The target is an antitoxin SocA-like Panacea domain-containing protein from Pseudidiomarina marina, possibly a single domain of it. The binding site lies mainly toward its C-terminal end, where helices and loops present hydrophobic side chains among acidic ones.

Target sequence: MGLIMLSNDVFAKALLQRAESKHISVDNLKLQKLTYYCQGYHLAIYKEPAFDGEICAWEHGPVVSELYNTYRGFGSTCIISQADTDYFSEISESVQHIVDWVLETYGRVGSWTLRNKTHQERPWLSHYDSETCKADNRVITHTELQSFFKENLVAAQDSYLAALLDSVESEAIDVPEHIQNEDQFYAWIMDDSQS

Starting binder, a nanobody (VHH): QVQLVESGGGSVQAGGSLRLSCAASGYIYSIVAMAWFRQAPGKGDERVAVISTSSGETNYADSVKGRFTISQDNAKNTVYLQMNSLKPEDTALYYCASIRRITSRRIIYNWGQGTQVTVSS

A model of the two together, with the target as the first chain:
């Protein structure tokens, strides 16, 4: 792949594989909501999408239609991951961080509860019209997701998300490769000649 | 996000003392050290003191050794700079920094806005 965002298919496989390793059950409805939260927080923190593809406002909340269709064969039952490749280790560290946080935060919340939560959020509310069915859904833009999830990130006061955001907004400094233990690290930090 | 707020600056006669405070708030996880910097008019930044938050070990610039003392109050998330025997050349904008370790291989500085210290002869 050239200058390519992660495909939504590979992203979903990575998410499902990671959920299975954490003993988190994911049905198709929950997959769509977790995918929505991953994209939103990745946009808010890293200023770029985690995966390609559009998120649309459907009757039961935000959906990536291609992913929904891929997994519709499971109906309302939990999706069973096939582990023929280690998808999670092959995605970028930024996406890994977001997937882990979203799974730990929302992964054990019931699918219908997550669906109801999205119905109270601006991205869905701005695009869903109850007079049109899901066939008339609308695309939720990356700009709308980024804006809402930045506000949500600040309001949550989560130390891990704040650290991720700080690493993007502040210039991070690499520890020199020759620093290999705690004593060397503190000697390096405390050394006045570095000023 | 970490927010650093300095206080205690002001004007003092040469030979006087001031005590600066730096209060840290917000997401203060992983801070490994706190430091005081100063920027005098027409000069670059100078780190005048640093303290390890875990061990309490300190280090000072030669220009302030024996006159300045950095200390911490972990219950208040506050770091102090006691400045004694002040000289006109100590006149500067003083600001604190936090040094956070976000991974084993990466650190981040966060900066305060600063407090002015003016030492008149």
């Amino acid at each position: 792949m050239g200058l390519i965002m992660l495909s939504n298919d590979v992203f979903a496989k990575a998410l499902l594989q990671r959920a299975e390793s954490k003993h988190i059950s994911v049905d198709n409805l929950k997959l769509q909501k977790l995918t929505y939260y991953c994209q939103g927080y990745h946009l808010a923190i890293y200023k770029e999408p985690a995966f390609d593809g559009e998120i649309c406002a459907w009757e039961h909340g935000p959906v990536v239609s291609e992913l929904y269709n891929t997994y519709r064969g499971f109906g309302s039952t939990c999706i069973i991951s096939q582990a023929d490749t280690d998808y999670f280790s092959e995605i970028s560290e930024s996406v890994q961080h977001i997937v882990d946080w979203v799974l730990e935060t929302y992964g054990r919340v019931g699918s219908w509860t997550l669906r109801n939560k999205t119905h109270q959020e601006r991205p869905w509310l701005s695009h869903y019209d109850s007079e049109t069915c899901k066939a008339d859904n609308r695309v939720i833009t990356h700009t709308e997701l980024q804006s809402f999830f930045k506000e949500n990130l600040v309001a949550a006061q989560d130390s891990y998300l704040a650290a991720l955001l700080d690493s993007v907004e502040s210039e991070a400094i690499d520890v020199p490769e020759h620093i290999q233990n705690e004593d060397q690290f503190y000697a390096w930090i405390m050394d006045d000649s570095q000023s | 996000q970490v927010q650093l707020v300095e206080s205690g600056g002001g004007s003092v006669q040469a030979g006087g003392s001031l005590r600066l405070s730096c209060a840290a708030s917000g997401y203060i996880y992983s801070i490994v050290a706190m430091a005081w910097f100063r920027q005098a008019p027409g000069k670059g930044d100078e780190r005048v003191a640093v303290i390890s938050t875990s061990s309490g070990e300190t280090n000072y610039a030669d220009s302030v050794k024996g006159r300045f003392t950095i200390s911490q109050d972990n219950a208040k998330n506050t770091v102090y700079l006691q400045m004694n025997s002040l000289k006109p050349e100590d006149t500067a904008l003083y600001y604190c920094a936090s040094i956070r370790r976000i991974t084993s291989r990466r650190i981040i500085y966060n900066w305060g806005q600063g407090t002015q210290v003016t030492v008149s002869s």

All structures and binding effects described here are computed rather than measured. Numbering runs sequentially along each chain and follows no antibody scheme. Each mutant changes the working design, meaning the best binder so far.

At the start, binder I107 in CDR3 pairs its backbone with target I173 and rests against target I173, F185 and W188. Binder R100, R101 and R106 form salt bridges with target D166, E182 and D174, respectively, while CDR2 and framework R47 gather around target M190.

The first mutant changes E to S at position 57 and T to A at position 58, both in CDR2, and predicted affinity stays about the same. The shorter serine gives up most of the contact with target M190, which position 58 only grazes in either form. The pose shifts, bringing binder R47 against target S193 and away from D191. Neither change is kept.

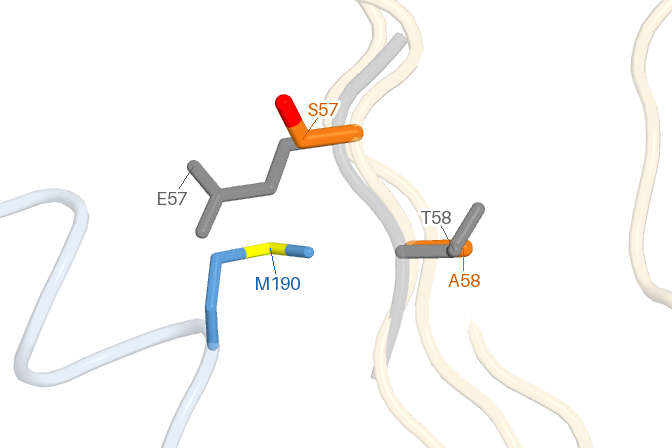
E to S at position 57 and T to A at position 58, overlaid on the new pose, with old side chains gray, new ones orange and target M190 blue. Only one of the repeated predictions is pictured each time, with dashes for its possible hydrogen bonds; the discussion ignores those that don't recur across predictions.

Changing R to M at position 106 and I to Y at position 108, in CDR3, gives a comparable predicted binder. Methionine trades the salt bridge to target D174 for packing against target E169 and A172, and tyrosine hydrogen bonds to target E171. Gains and losses may cancel in the shifted pose, and the working design stands.

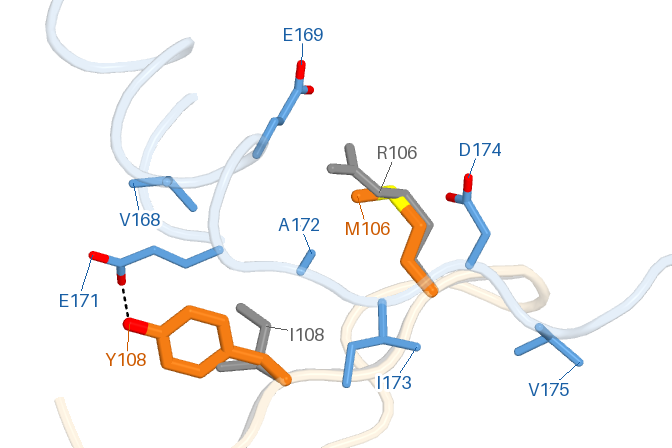
R to M at position 106 and I to Y at position 108, with target E169, E171, A172 and D174.

S to V at position 54, in CDR2, is expected to leave affinity essentially unchanged. As the pose adjusts, valine lies against target Y186, which serine only brushed. This extra nonpolar contact seems to add little, and serine stays.

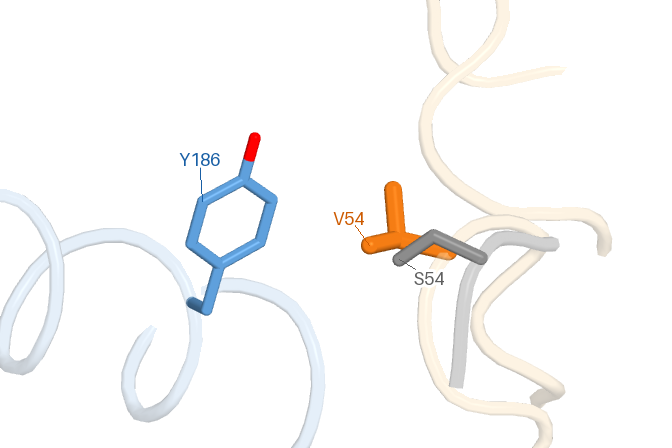
S to V at position 54, beside target Y186.

A CDR3 mutant with I to L at position 99 and I to R at position 107 is a poorer predicted binder and is dropped. It cannot be placed reliably on the target, so its contacts are unknown. Binder I99 lay against target I189, and I107 against target I173, F185 and W188. Burying a charge in that hydrophobic patch is a plausible cost, though the leucine may contribute.

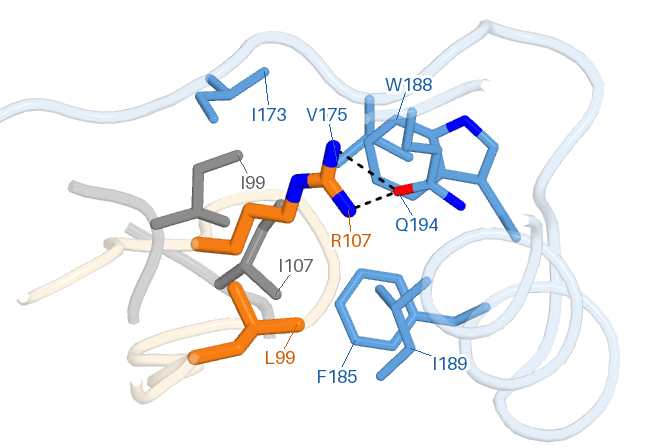
I to L at position 99 and I to R at position 107, with target I173, F185, W188 and I189.

I to T at position 28, in CDR1, is expected to enhance affinity, and this mutant becomes the working design. Neither side chain holds a steady contact with the target. The pose shifts and binder I108 leaves target S167, but the contacts do not explain the gain.

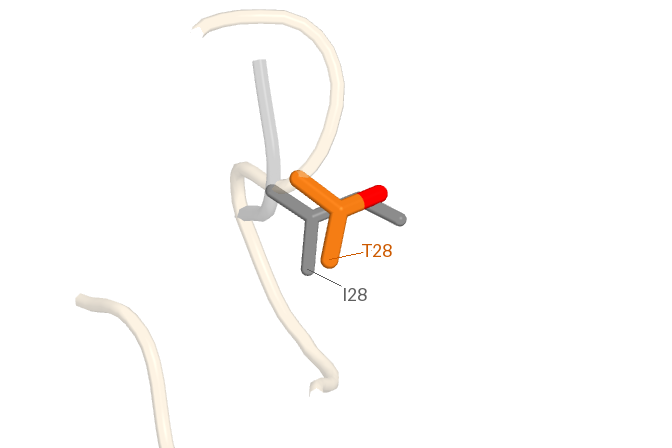
I to T at position 28, with no target residue near enough to draw.

Combining E to S at position 57 with I to R at position 108 is expected to reduce affinity, so both are discarded. Serine again withdraws from target M190, while arginine replaces packing against target E171 and A172 with a salt bridge to E171. The new charge pair may not repay the lost packing.

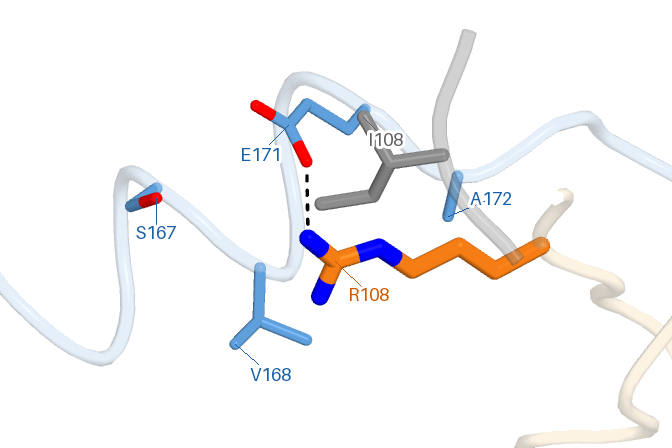
I to R at position 108, with target S167, V168, E171 and A172.

T to S at position 58 with R to Y at position 105, in CDR3, yields a poorer predicted binder that is set aside. Tyrosine keeps the backbone pairing with target V175 but loses arginine's packing there and its hydrogen bonds to the backbone of target P176 and I179. Position 58 remains peripheral, although binder E57 loses its contact with target M190. Either loss could matter.

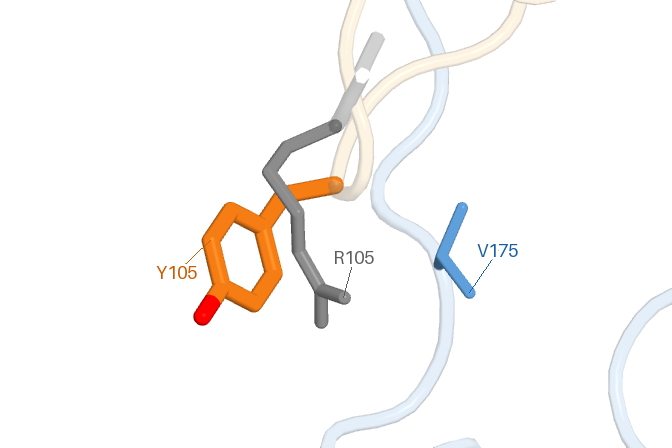
R to Y at position 105, beside target V175.

Changing I to T at position 102 and S to R at position 104, in CDR3, is expected to reduce affinity. In the working design, which is retained, the backbone of I102 hydrogen bonds to target S94, and S104 bonds to target E48. The mutant has no dependable modelled placement. Arginine may be too bulky for the serine's place despite the nearby acid, but its effect is not isolated.

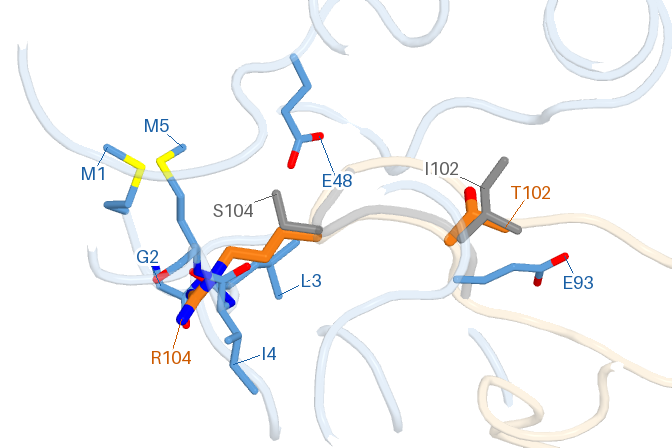
I to T at position 102 and S to R at position 104, laid onto the earlier pose, with target L3, M5, E48 and E93.

With Y to R at position 29, in CDR1, and R to I at position 100, in CDR3, the nanobody is a poorer predicted binder. Binder R100 by now pairs with target E93, whereas isoleucine finds no steady partner in the shifted pose. Position 29 loses only a glancing contact with target S89, so the missing salt bridge is the likelier cause. Neither change carries forward.

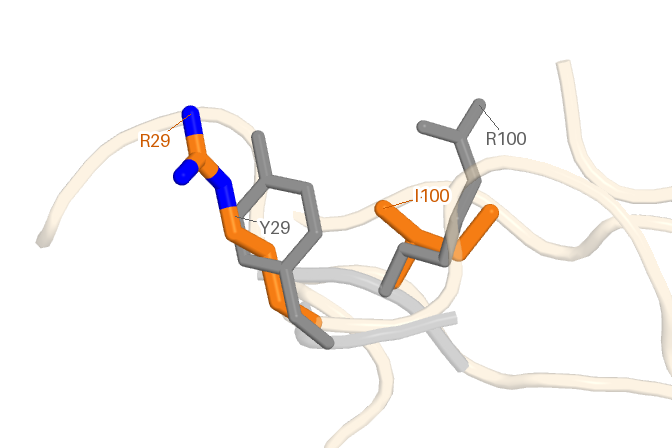
Y to R at position 29 and R to I at position 100, with no target residue near enough to draw.

I to N at position 102 together with I to M at position 107 makes a far poorer predicted binder, also dropped. No reliable pose emerges. Both isoleucines sit where CDR3 pairs its backbone with the target, at S94 and I173. Methionine is still hydrophobic, so shape may matter at 107, or the polar asparagine may be responsible.

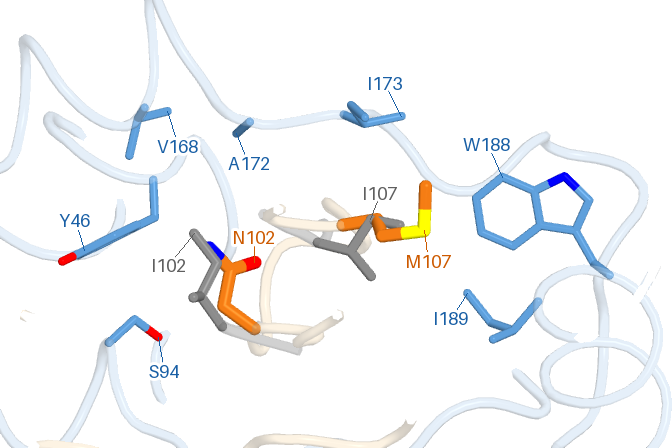
I to N at position 102 and I to M at position 107, laid onto the earlier pose, with target Y46, S94, I173 and W188.

A to M at position 33, in CDR1, is expected to reduce affinity, and alanine stays. Methionine reaches target Y186, I189 and M190, where alanine only skimmed I189, but neighbouring binder V32 loses its contact with Y186. The larger side chain probably crowds a surface that already fits.

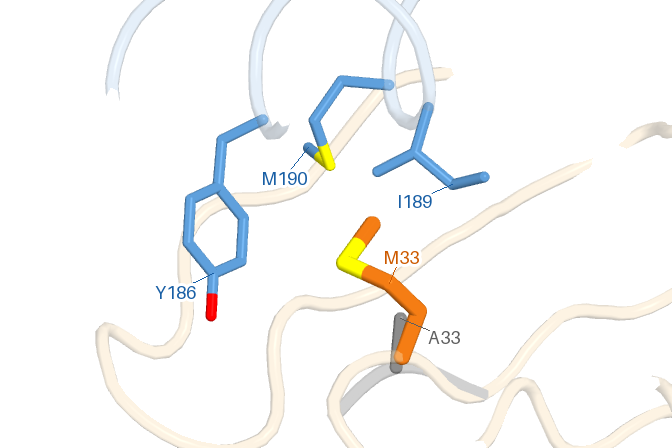
A to M at position 33, with target Y186, I189 and M190.

The mutant carrying S to L at position 52, in CDR2, and I to P at position 108 is a much poorer predicted binder and is rejected. Its placement is uncertain. Leucine may overfill the space by target Y186 and M190. Proline, replacing a residue that lay against target E171 and A172, may distort the backbone next to binder I107.

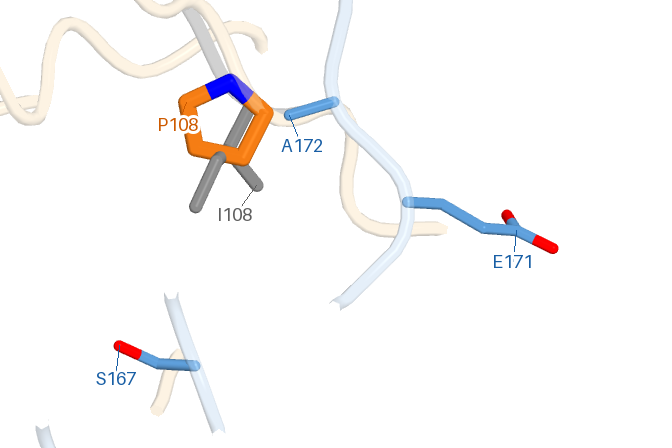
I to P at position 108, with target S167, E171 and A172.

The mutant carrying S to A at position 52 and I to A at position 108 is a better predicted binder and becomes the working design. Binder A52 settles against target Y186 and M190, which serine scarcely met, and A108 keeps contact with target E171 while releasing A172. Binder R101 also reaches target G2, and R106 bonds to the backbone of target Y46. Small nonpolar side chains may allow closer seating, though neither change is tested alone.

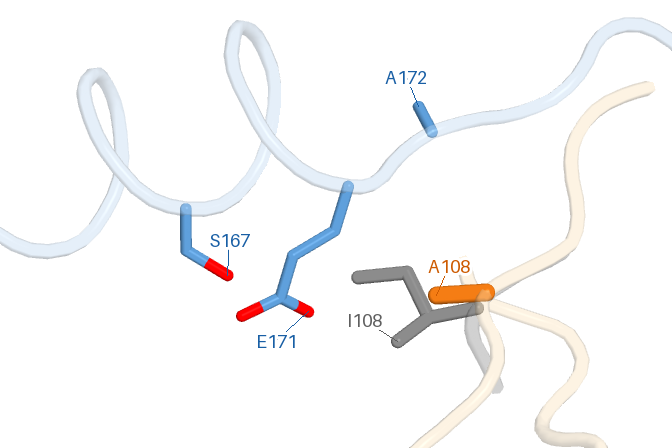
I to A at position 108, with target S167, E171 and A172.

Y to P at position 29 with S to T at position 104 is expected to enhance affinity, and both join the working design. Position 29 has no steady target contact before or after, and threonine lies against target L3 as serine did. Binder R101 gains a hydrogen bond to the backbone of target G2, while binder Q1 loses its bond to target H97. Both new residues restrict backbone motion, so stiffer loops are a possible explanation.

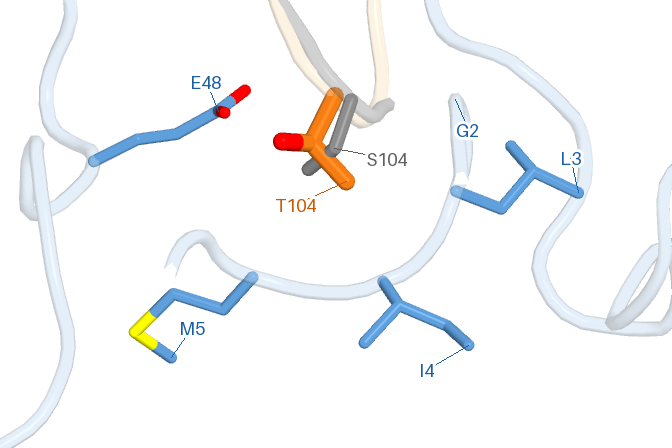
S to T at position 104, with target G2, L3, M5 and E48.

Changing N to I at position 59, in CDR2, and I to K at position 107 is expected to reduce affinity sharply, and neither is kept. The mutant cannot be positioned with confidence. Isoleucine's side chain cannot reproduce asparagine's hydrogen bond to the backbone of target M190, and lysine would bring charge to target I173, F185 and W188. Both could be costly.

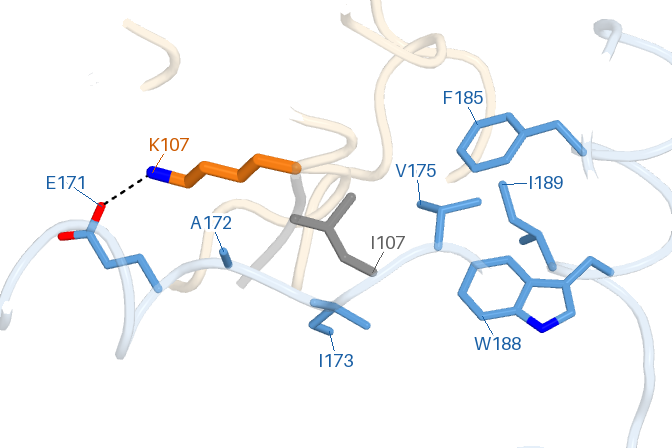
I to K at position 107, with target I173, F185, W188 and I189.

S to T at position 54 with I to L at position 102 leaves predicted affinity about level, so the working design stands. Position 54 still only grazes target Y186. Leucine keeps the backbone bonds to target S94 and the contact with target Y46, exchanging target A172 for E93, which suggests that a similar hydrophobic residue is tolerated here.

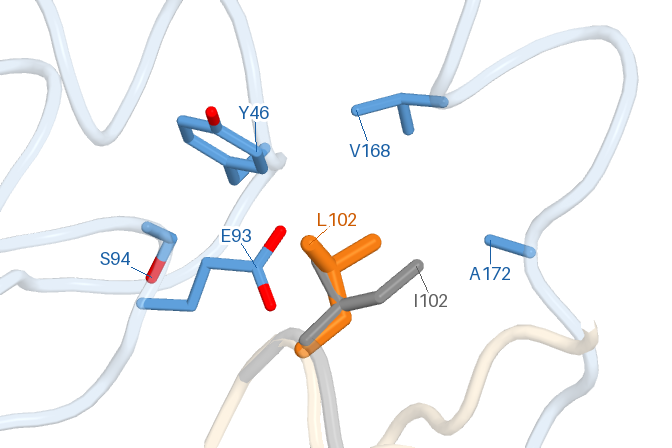
I to L at position 102, with target Y46, E93, S94 and A172.

I to H at position 102 and R to H at position 105 give a poorer predicted binder and are not adopted. Binder H102 hydrogen bonds to target E93 but leaves target Y46 and A172. Binder H105 engages target L3, M5 and E48 but gives up the bonds to target P176 and I179. The added polar contacts may not offset these losses and the cost of shedding water.

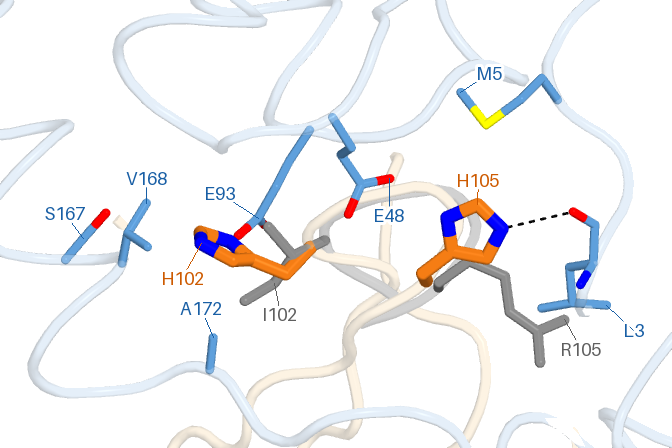
I to H at position 102 and R to H at position 105, with target L3, M5, E48, E93 and A172.

T to S at position 103 and R to Y at position 105, in CDR3, give a better predicted binder and are adopted. Serine keeps threonine's hydrogen bond to target E48 but not its packing against target Y46 and E48. Tyrosine loses the bonds to target P176 and I179, retains the pairing with V175, and lies against target L3, M5 and E48, hydrogen bonding to L3 and E48. The earlier tyrosine mutant lacked these contacts and fared worse, so any benefit probably depends on the surrounding changes.

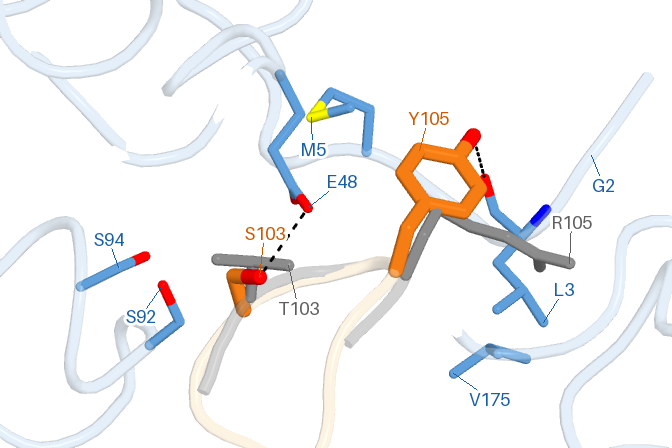
T to S at position 103 and R to Y at position 105, with target L3, M5, E48 and V175.

This last mutant is the best design overall, a far better predicted binder than the start, with a confidently modelled interface. Its new residues are T28, P29, A52, S103, T104, Y105 and A108.

Final sequence: QVQLVESGGGSVQAGGSLRLSCAASGYTPSIVAMAWFRQAPGKGDERVAVIATSSGETNYADSVKGRFTISQDNAKNTVYLQMNSLKPEDTALYYCASIRRISTYRIAYNWGQGTQVTVSS

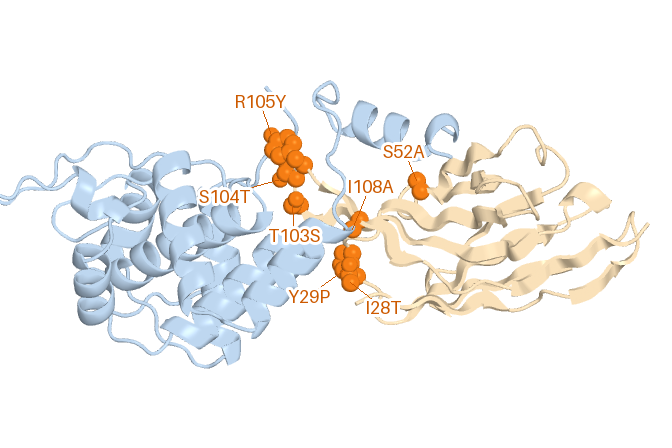
The whole final complex, with the target pale blue, the binder pale orange and side chains that differ from the start as orange spheres.

Against this target, the predictions favor an interface carried by CDR3, with backbone pairing from binder positions 102, 105 and 107 to target S94, V175 and I173, respectively. They favor isoleucine at 107 in the hydrophobic patch around target F185 and W188, and isoleucine or leucine at 102. Small hydroxyl residues at 103 and 104, together with tyrosine at 105, suit the surface around target L3, M5 and E48. Arginines at 100, 101 and 106 complement target E93, E182 and D174, although 106 appears replaceable in one pairing. Around target M190, binder R47 and N59 supply hydrogen bonds, while V50, A52 and E57 supply packing. Alanines at 52 and 108 are favored as a pair, and threonine at 28 helps without steady contact.

The predictions argue against bulk at 33 and, less firmly because the changes come in pairs, against charge or methionine at 107, polar residues at 102, loss of arginine at 100, and leucine at 52 with proline at 108. Added contacts do not by themselves raise predicted affinity, and side chains that fit around the existing hydrophobic contacts and backbone pairing appear the safer choice.